# Fitting a nanobody to the strands of sigma-70

A lone phenylalanine sits among the aliphatic side chains of a patch of strands on RNA polymerase factor sigma-70 from Actinomycetes. That patch and the glycine-rich loop beside it were the site for a nanobody, which a script mutated one variant at a time, always building on the current lead. The structures and binding changes alike were computed, not measured.

Target sequence, possibly a single domain: MPIQGGGLRAALASVNRQPAVAFYLWRKPEGAYLPLTIDVLRVKGGAITEIVTFHDDQFPRLGLPERLPADGTE

Starting nanobody: QVQLQESGGGLVQPGGSLRLSCIASGRTSGISMMGWFRQVPGKERTFVSGIKFIGDETYYVNSVKGRFTISRDRAKNTVYLQMNSLKPEDTAVYYCAAILLLSTDFYWGQGTQVTVSS

Here is the predicted structure of the unmutated complex.
């Protein structure tokens, strides 16, 4: 079984109908995964033609959660 | 598939420096980020620092900011972690990791031991 990244969580997402990968970093004082960065990919003809990176403060404008809970707290 | 090989760990006194290297091989064209994690026995592996392959933006946990510097050599598919002002609490096995575009899975190296002790 592959070991998942400790303290860094990657999640697949969609931004303006484009595929994206969002990264969240564990913040011990907050007890939550907080936004780090997100890559939004432009795909044309089956190929990636552009990657646009957004910063942690832009997650709300992109419709993304501003925090994720600790692992196993569903 | 991506294979990662770390090097550069060792024993150093507090205040000392080490430089870790991680060479990526295999299908490396899809890597979106590489970085370093560390693990103390009995605890989970935790993120230390990362570098995005698009734009070379870097990220650090607060405990290492100002002391550690991540960089890469684009021609060699190699990522470095320069560790300065080392403290005993930095003692751990350091693992290189790679994240591919549109994937949540991490690829891992075998780890390299860093020990900071007087």
């Amino acid at each position: 079984m592959p070991i998942q990244g400790g303290g860094l969580r990657a999640a697949l997402a969609s931004v303006n109908r484009q595929p994206a990968v969002a990264f969240y970093l564990w913040r011990k004082p907050e007890g939550a995964y907080l936004p780090l960065t997100i890559d939004v990919l432009r795909v044309k003809g089956g190929a990636i033609t552009e990657i646009v990176t957004f910063h942690d403060d832009q997650f709300p404008r992109l419709g993304l959660p501003e925090r994720l809970p600790a692992d196993g707290t569903e | 598939q991506v294979q990662l090989q770390e090097s550069g760990g060792g024993l150093v006194q507090p205040g000392g420096s080490l430089r870790l290297s991680c060479i990526a091989s295999g299908r490396t064209s899809g890597i979106s980020m590489m970085g370093w994690f560390r693990q103390v026995p009995g605890k989970e592996r935790t993120f230390v620092s990362g570098i995005k392959f698009i734009g070379d933006e870097t990220y650090y946990v607060n405990s290492v900011k100002g002391r550690f510097t991540i960089s890469r050599d684009r021609a060699k598919n190699t990522v470095y972690l320069q560790m300065n002002s080392l403290k005993p609490e930095d003692t751990a096995v350091y693992y290189c990791a790679a994240i591919l575009l549109l994937s949540t899975d991490f690829y891992w190296g075998q780890g390299t031991q860093v020990t900071v002790s007087s």

Numbering runs sequentially along each chain and follows no antibody scheme. In the starting model, nanobody M33 and I99 rested on that phenylalanine, target F23. CDR2 reached target T37 and D39, CDR3 covered a largely nonpolar surface, and the framework met the loop around target G6.

## CDR2 and the contact with target A10–L12

The first variant combined I54T and Y59R in CDR2. I54 had touched target I51, while Y59 lay against target L36 and T37 and hydrogen-bonded to the latter. Once both mutations were introduced, the predicted interaction weakened. No reliable pose emerged, though both swaps put polar groups where there had been packing, a plausible cost.

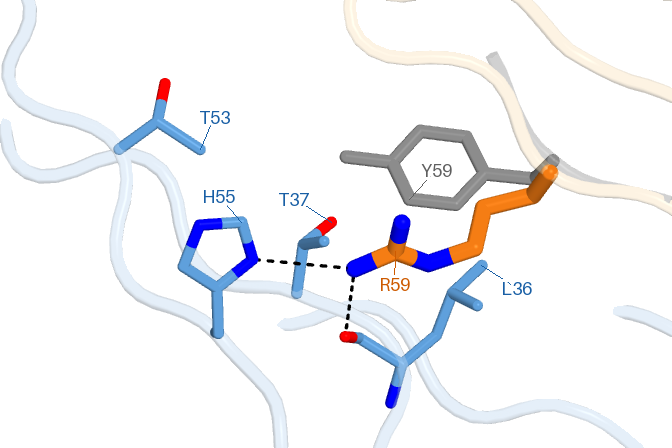
Nanobody Y59R near target L36, T37, T53 and H55, with the old side chain gray, the new one orange and target residues blue. Each close-up shows one of several predicted models, with close polar atoms joined by dashes; the text goes by what most predictions agree on, which may be fewer bonds.

Next came M33I in CDR1 and T104S in CDR3. M33 had leaned on target F23, and T104 on target A10, A11 and L12. Modelled engagement fell relative to the starting design. The complex could not be placed with confidence, and either mutation might have been responsible.

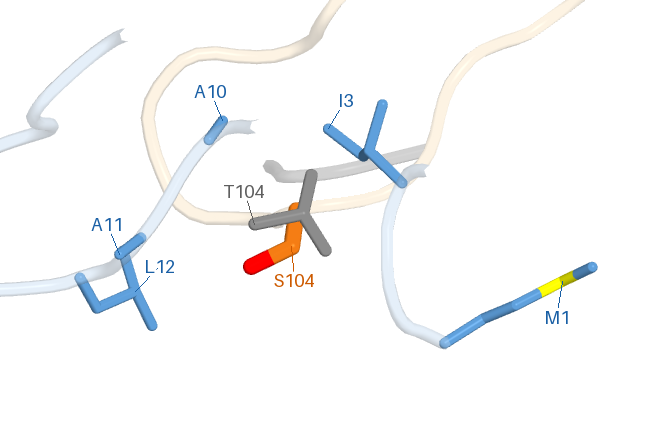
Nanobody T104S beside target I3, A10, A11 and L12.

Y59I and T104N replaced the tyrosine on target L36 and T37 and the threonine on target A10–L12. Introducing them decreased predicted affinity. The geometry was uncertain, but isoleucine cannot supply tyrosine's hydrogen bond, and asparagine's amide may have been a poor match for nonpolar neighbors.

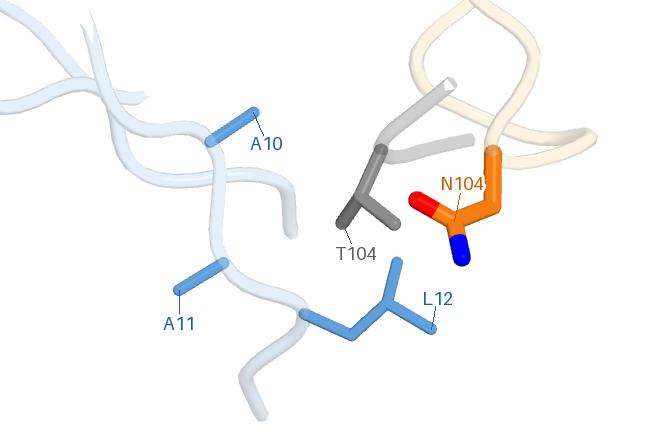
Nanobody T104N, laid onto the earlier design's pose, with target A10, A11 and L12.

T104A changed that same threonine on target A10–L12, this time alone. The variant performed better in the model than the starting design and became the current lead. Alanine kept contact with target A10 and L12. Elsewhere, nanobody S32 gained packing on target F23 and a hydrogen bond to target D39, which nanobody L101 now touched too. A small side chain without a polar group probably let the loops settle closer to the strands.

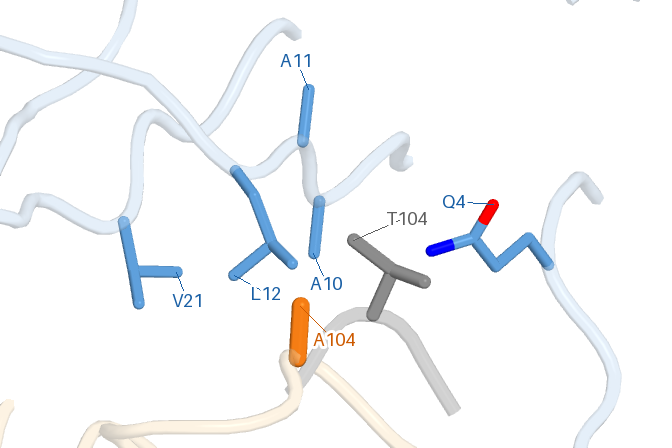
Nanobody T104A among target Q4, A10, A11, L12 and V21.

## CDR3 and the nonpolar strand surface

I99Y and F106V altered two CDR3 positions. I99 had sat on target F23, and in the current lead F106 spanned target I3, Q4, L8 and A10. With both in place, the computed interaction weakened sharply, leaving no trustworthy pose. Crowding at 99 and lost coverage at 106 were both possible causes.

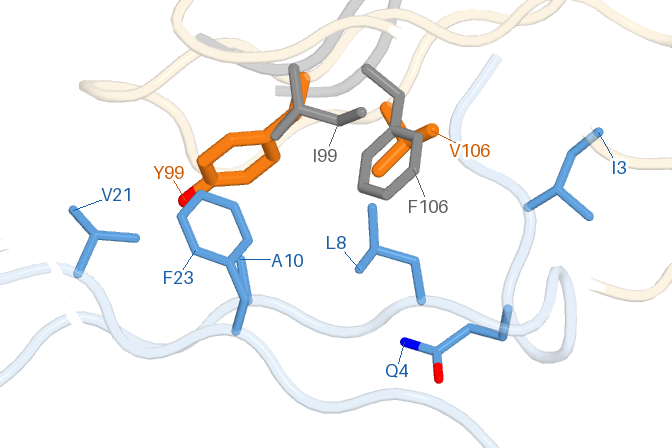
Nanobody I99Y and F106V with target I3, Q4, L8, A10, V21 and F23.

L101M was paired with S103T. L101 had contacted target D39, L41 and I51, whereas S103 only grazed target L12. Predicted engagement improved, and both mutations were carried forward. M101 kept target L41 and I51 and exchanged D39 for I48, while T103 still only grazed L12. Nanobody W108 recovered a hydrogen bond to the backbone of target I3, as F106 lost its contact with that residue. The flexible methionine plausibly suited its wholly nonpolar partners, although its contribution was not isolated.

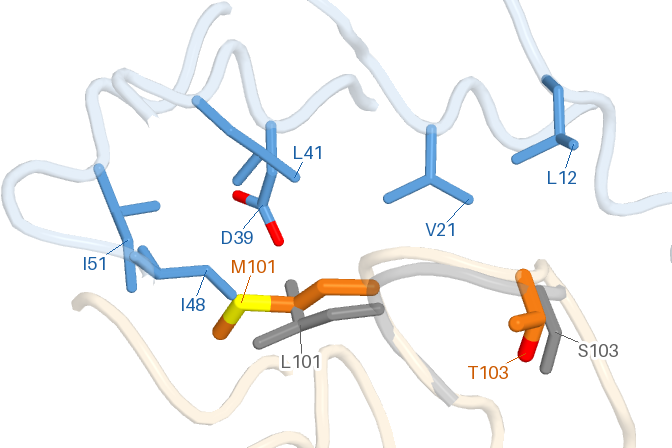
Nanobody L101M and S103T near target L12, D39, L41, I48 and I51.

L102I and D105L followed. L102 had nestled against target L41 and I48, and D105 had brushed target P2. The pair lowered predicted affinity. I102 retained only target I48, and L105 found no consistent partner. Branching nearer the backbone may have spoiled the fit at 102, while the new leucine added nonpolar surface with no evident return.

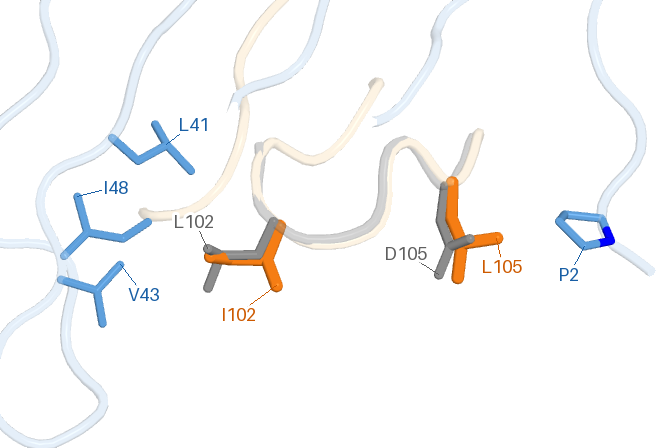
Nanobody L102I and D105L with target P2, L41, V43 and I48.

T103W and A104M enlarged two neighbors, the threonine at the edge of target L12 and the alanine on target A10 and L12. This variant was predicted to perform far worse than the current lead. It gave no dependable pose, but the extra bulk could have held CDR3 away from the strand.

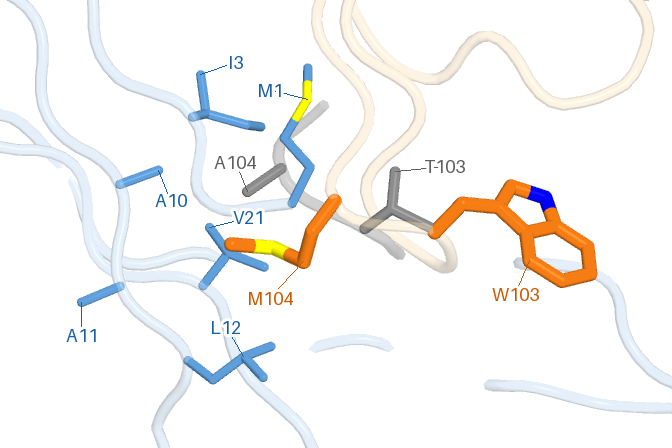
Nanobody T103W and A104M near target I3, A10, A11, L12 and V21.

I54K in CDR2 came with L102M in CDR3. I54 had rested on target I51, and L102 on target L41 and I48. Once they were introduced, the modelled interaction strengthened, making this the current lead. K54 still lay against target I51 and added a hydrogen bond to its backbone, while M102 touched target V43 and I48. Nanobody K52 gained packing on target D39 and lost it on F23, and A104 picked up target A11.

Lysine can pack with its carbon chain while bonding through its tip, and methionine can bend to follow a surface. Either property, or both, might explain the gain.

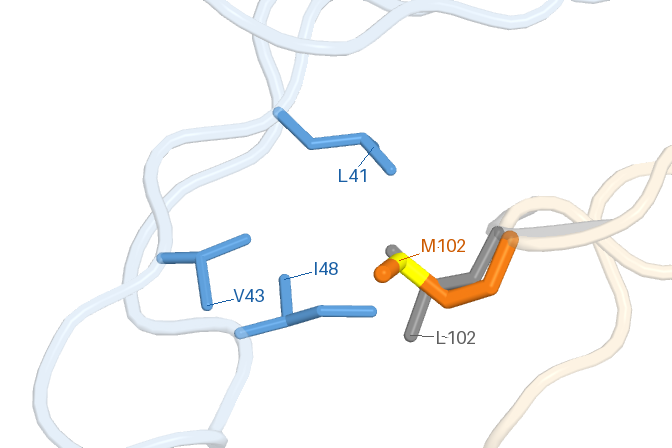
Nanobody L102M beside target L41, V43 and I48.

## Around target F23 and A10

A104L replaced the alanine that now touched target A10, A11 and L12. Computed engagement dropped far below that of the current lead. No convincing pose was available to inspect, but as a single mutation this suggested that leucine was too large for the space against the strand.

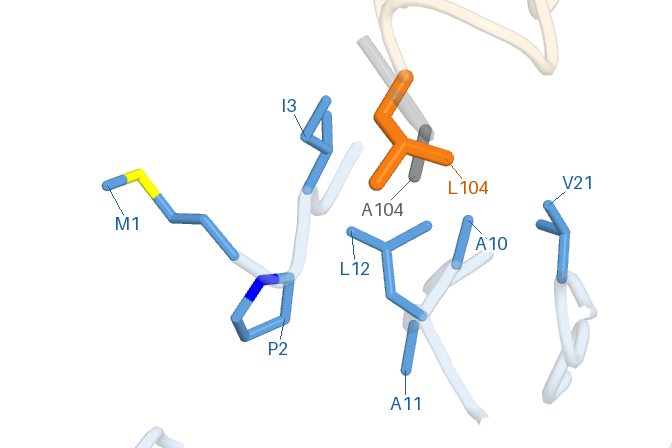
Nanobody A104L with target I3, A10, A11, L12 and V21.

I99F put an aromatic ring in place of the isoleucine on target F23. It greatly decreased predicted affinity, and the binding geometry was unresolved. Two phenylalanines can stack well, but they need room and a suitable angle. Together with the variant containing I99Y, this suggested that position 99 could not accommodate a ring.

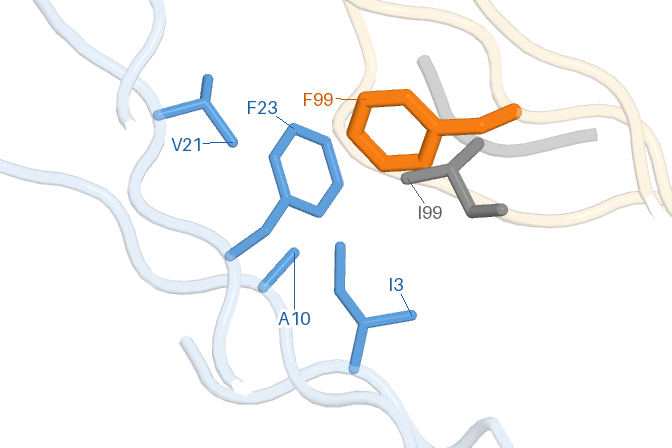
Nanobody I99F near target I3, A10, V21 and F23.

S32A changed the CDR1 serine that touched target F23 and hydrogen-bonded to target D39. In the model it performed better than the current lead and took its place. A32 stayed on F23 without the hydrogen bond, and nanobody F106 lost contact with target L8, so the contacts did not explain the gain. One possibility is that the serine's bond never repaid the cost of taking its hydroxyl out of water.

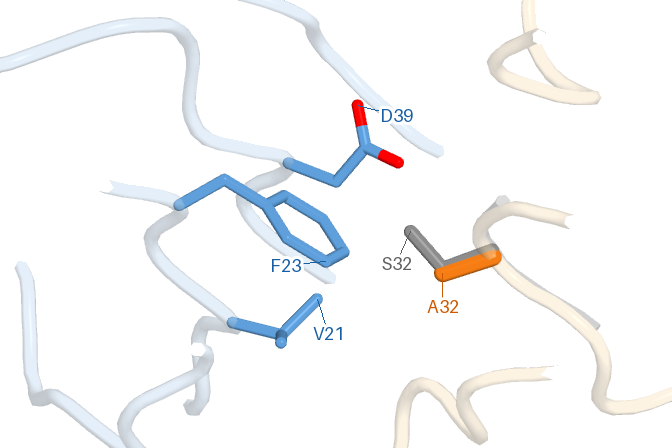
Nanobody S32A beside target V21, F23 and D39.

A104T restored the original threonine in place of the alanine on target A10–L12. With it back, the predicted interaction weakened greatly, and no pose could be trusted. The starting design had accommodated threonine, so the interface may since have come to depend on the close approach that alanine allowed.

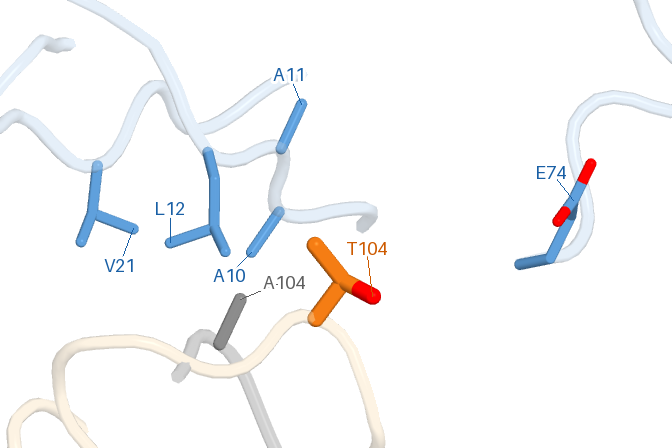
Nanobody A104T with target A10, A11, L12, V21 and E74.

Y59V and A104L changed the tyrosine on target L36 and T37 along with the alanine on target A10–L12. Modelled engagement was much reduced, with no clear docking arrangement. Since A104L had caused a large predicted loss alone, this variant revealed little about valine at 59.

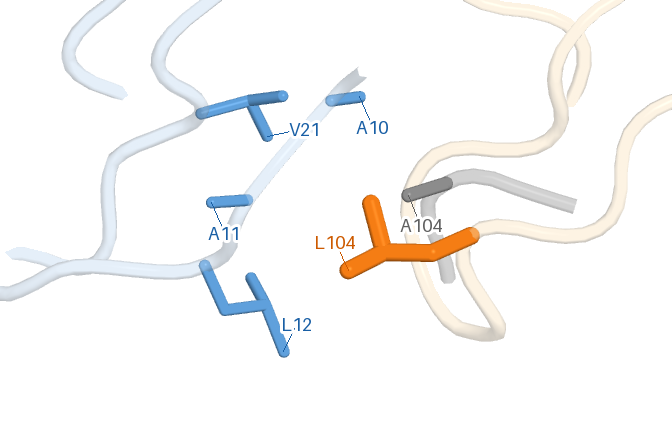
Nanobody A104L beside target A10, A11, L12 and V21.

## CDR3 from the target's loop to V43 and I48

F106K swapped the ring lying on target Q4 and A10 for a charged chain. The mutation decreased predicted affinity. K106 only skimmed target Q4, G5 and L8. Unlike K54, it found no hydrogen bond, so there was probably nothing to offset the loss of the ring's broad surface.

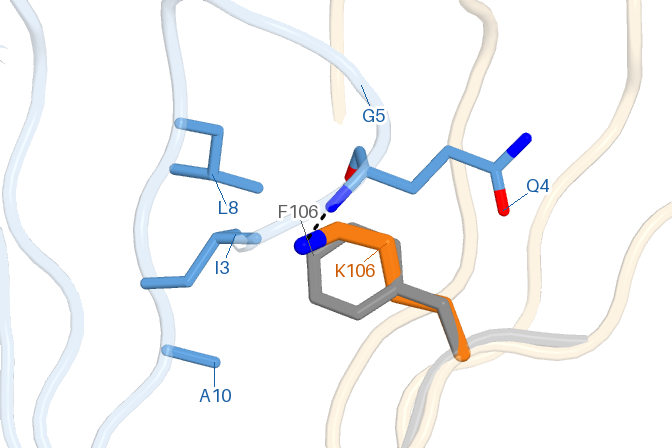
Nanobody F106K among target I3, Q4, G5, L8 and A10.

M102D replaced the methionine on target V43 and I48. The variant was predicted to perform worse than the current lead. D102 lost both partners and made only glancing contact with target L12. Aspartate was likely too short and too polar for this aliphatic patch.

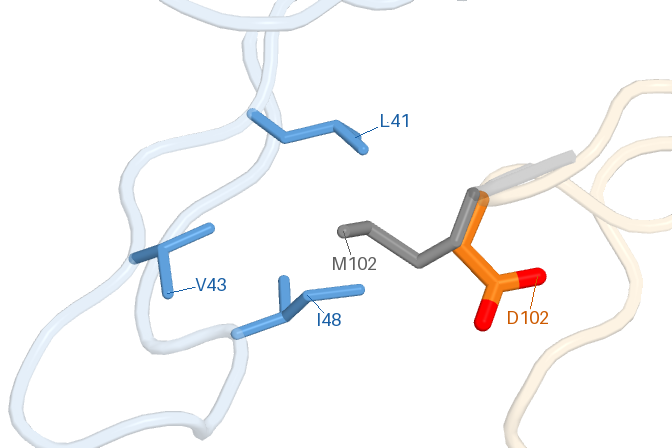
Nanobody M102D near target L41, V43 and I48.

K54L and F106L introduced leucine at two sites. K54 had lain along target I51 and bonded to its backbone, and F106 had covered target Q4 and A10. Once both were changed, the computed interaction weakened sharply. The pose was uncertain and the two effects could not be separated, but leucine offers neither lysine's hydrogen-bonding tip nor phenylalanine's flat face.

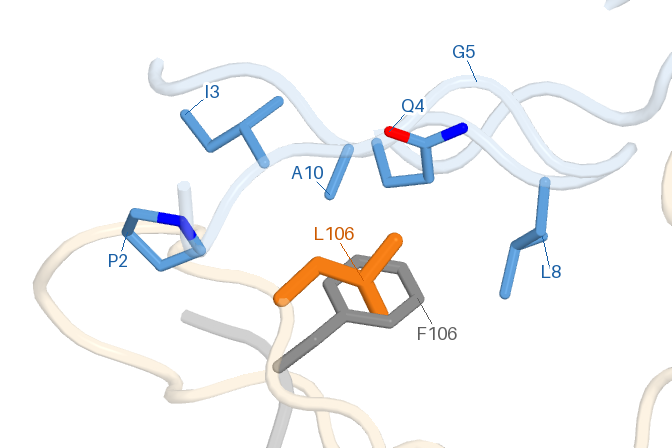
Nanobody F106L with target P2, I3, Q4, G5, L8 and A10.

## The whole interface

The best design overall was the lead established by S32A, which also carried I54K, L101M, L102M, S103T and T104A. Its predicted binding was far better than that of the starting nanobody, with moderate confidence in the modelled interface.

Final nanobody: QVQLQESGGGLVQPGGSLRLSCIASGRTSGIAMMGWFRQVPGKERTFVSGIKFKGDETYYVNSVKGRFTISRDRAKNTVYLQMNSLKPEDTAVYYCAAILMMTADFYWGQGTQVTVSS

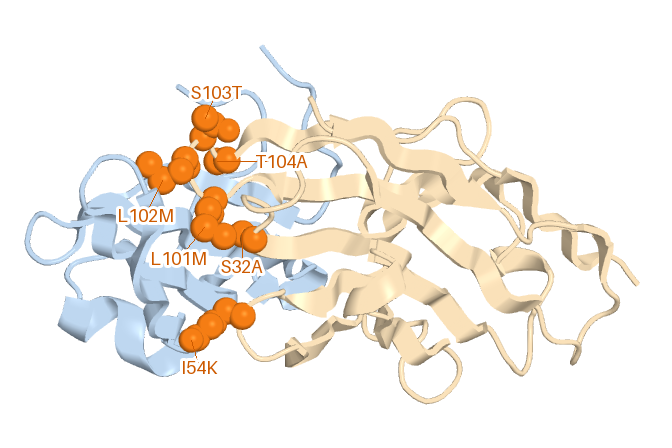
The final complex, with the target pale blue, the nanobody pale orange and side chains that differ from the start shown as orange spheres.

The framework contacts were never tested by mutation. In the final model, nanobody R45 and F47 formed backbone hydrogen bonds with target G6, W108 bonded to the backbone of target I3, and F37 lay on target G5 and L8. Nanobody E44 sat near target D71, a possible source of repulsion.

Across the strands, the predictions favored compact nonpolar side chains: alanine at nanobody 104 against target A10–L12, and alanine at 32 and isoleucine at 99, alongside M33, against target F23. Flexible methionines at 101 and 102 covered target L41, V43, I48 and I51, and a lysine at 54 reached the backbone of target I51, though each arrived in a double mutant. The favored design also kept a ring at 106 on target Q4 and A10, Y59 on target L36 and T37, and the salt bridge from K52 to target D39.

The clearest things to avoid in the nanobody, according to the predictions, were side chains larger than alanine at 104, an aromatic ring at 99, and a charge in place of nonpolar packing at 102 or 106.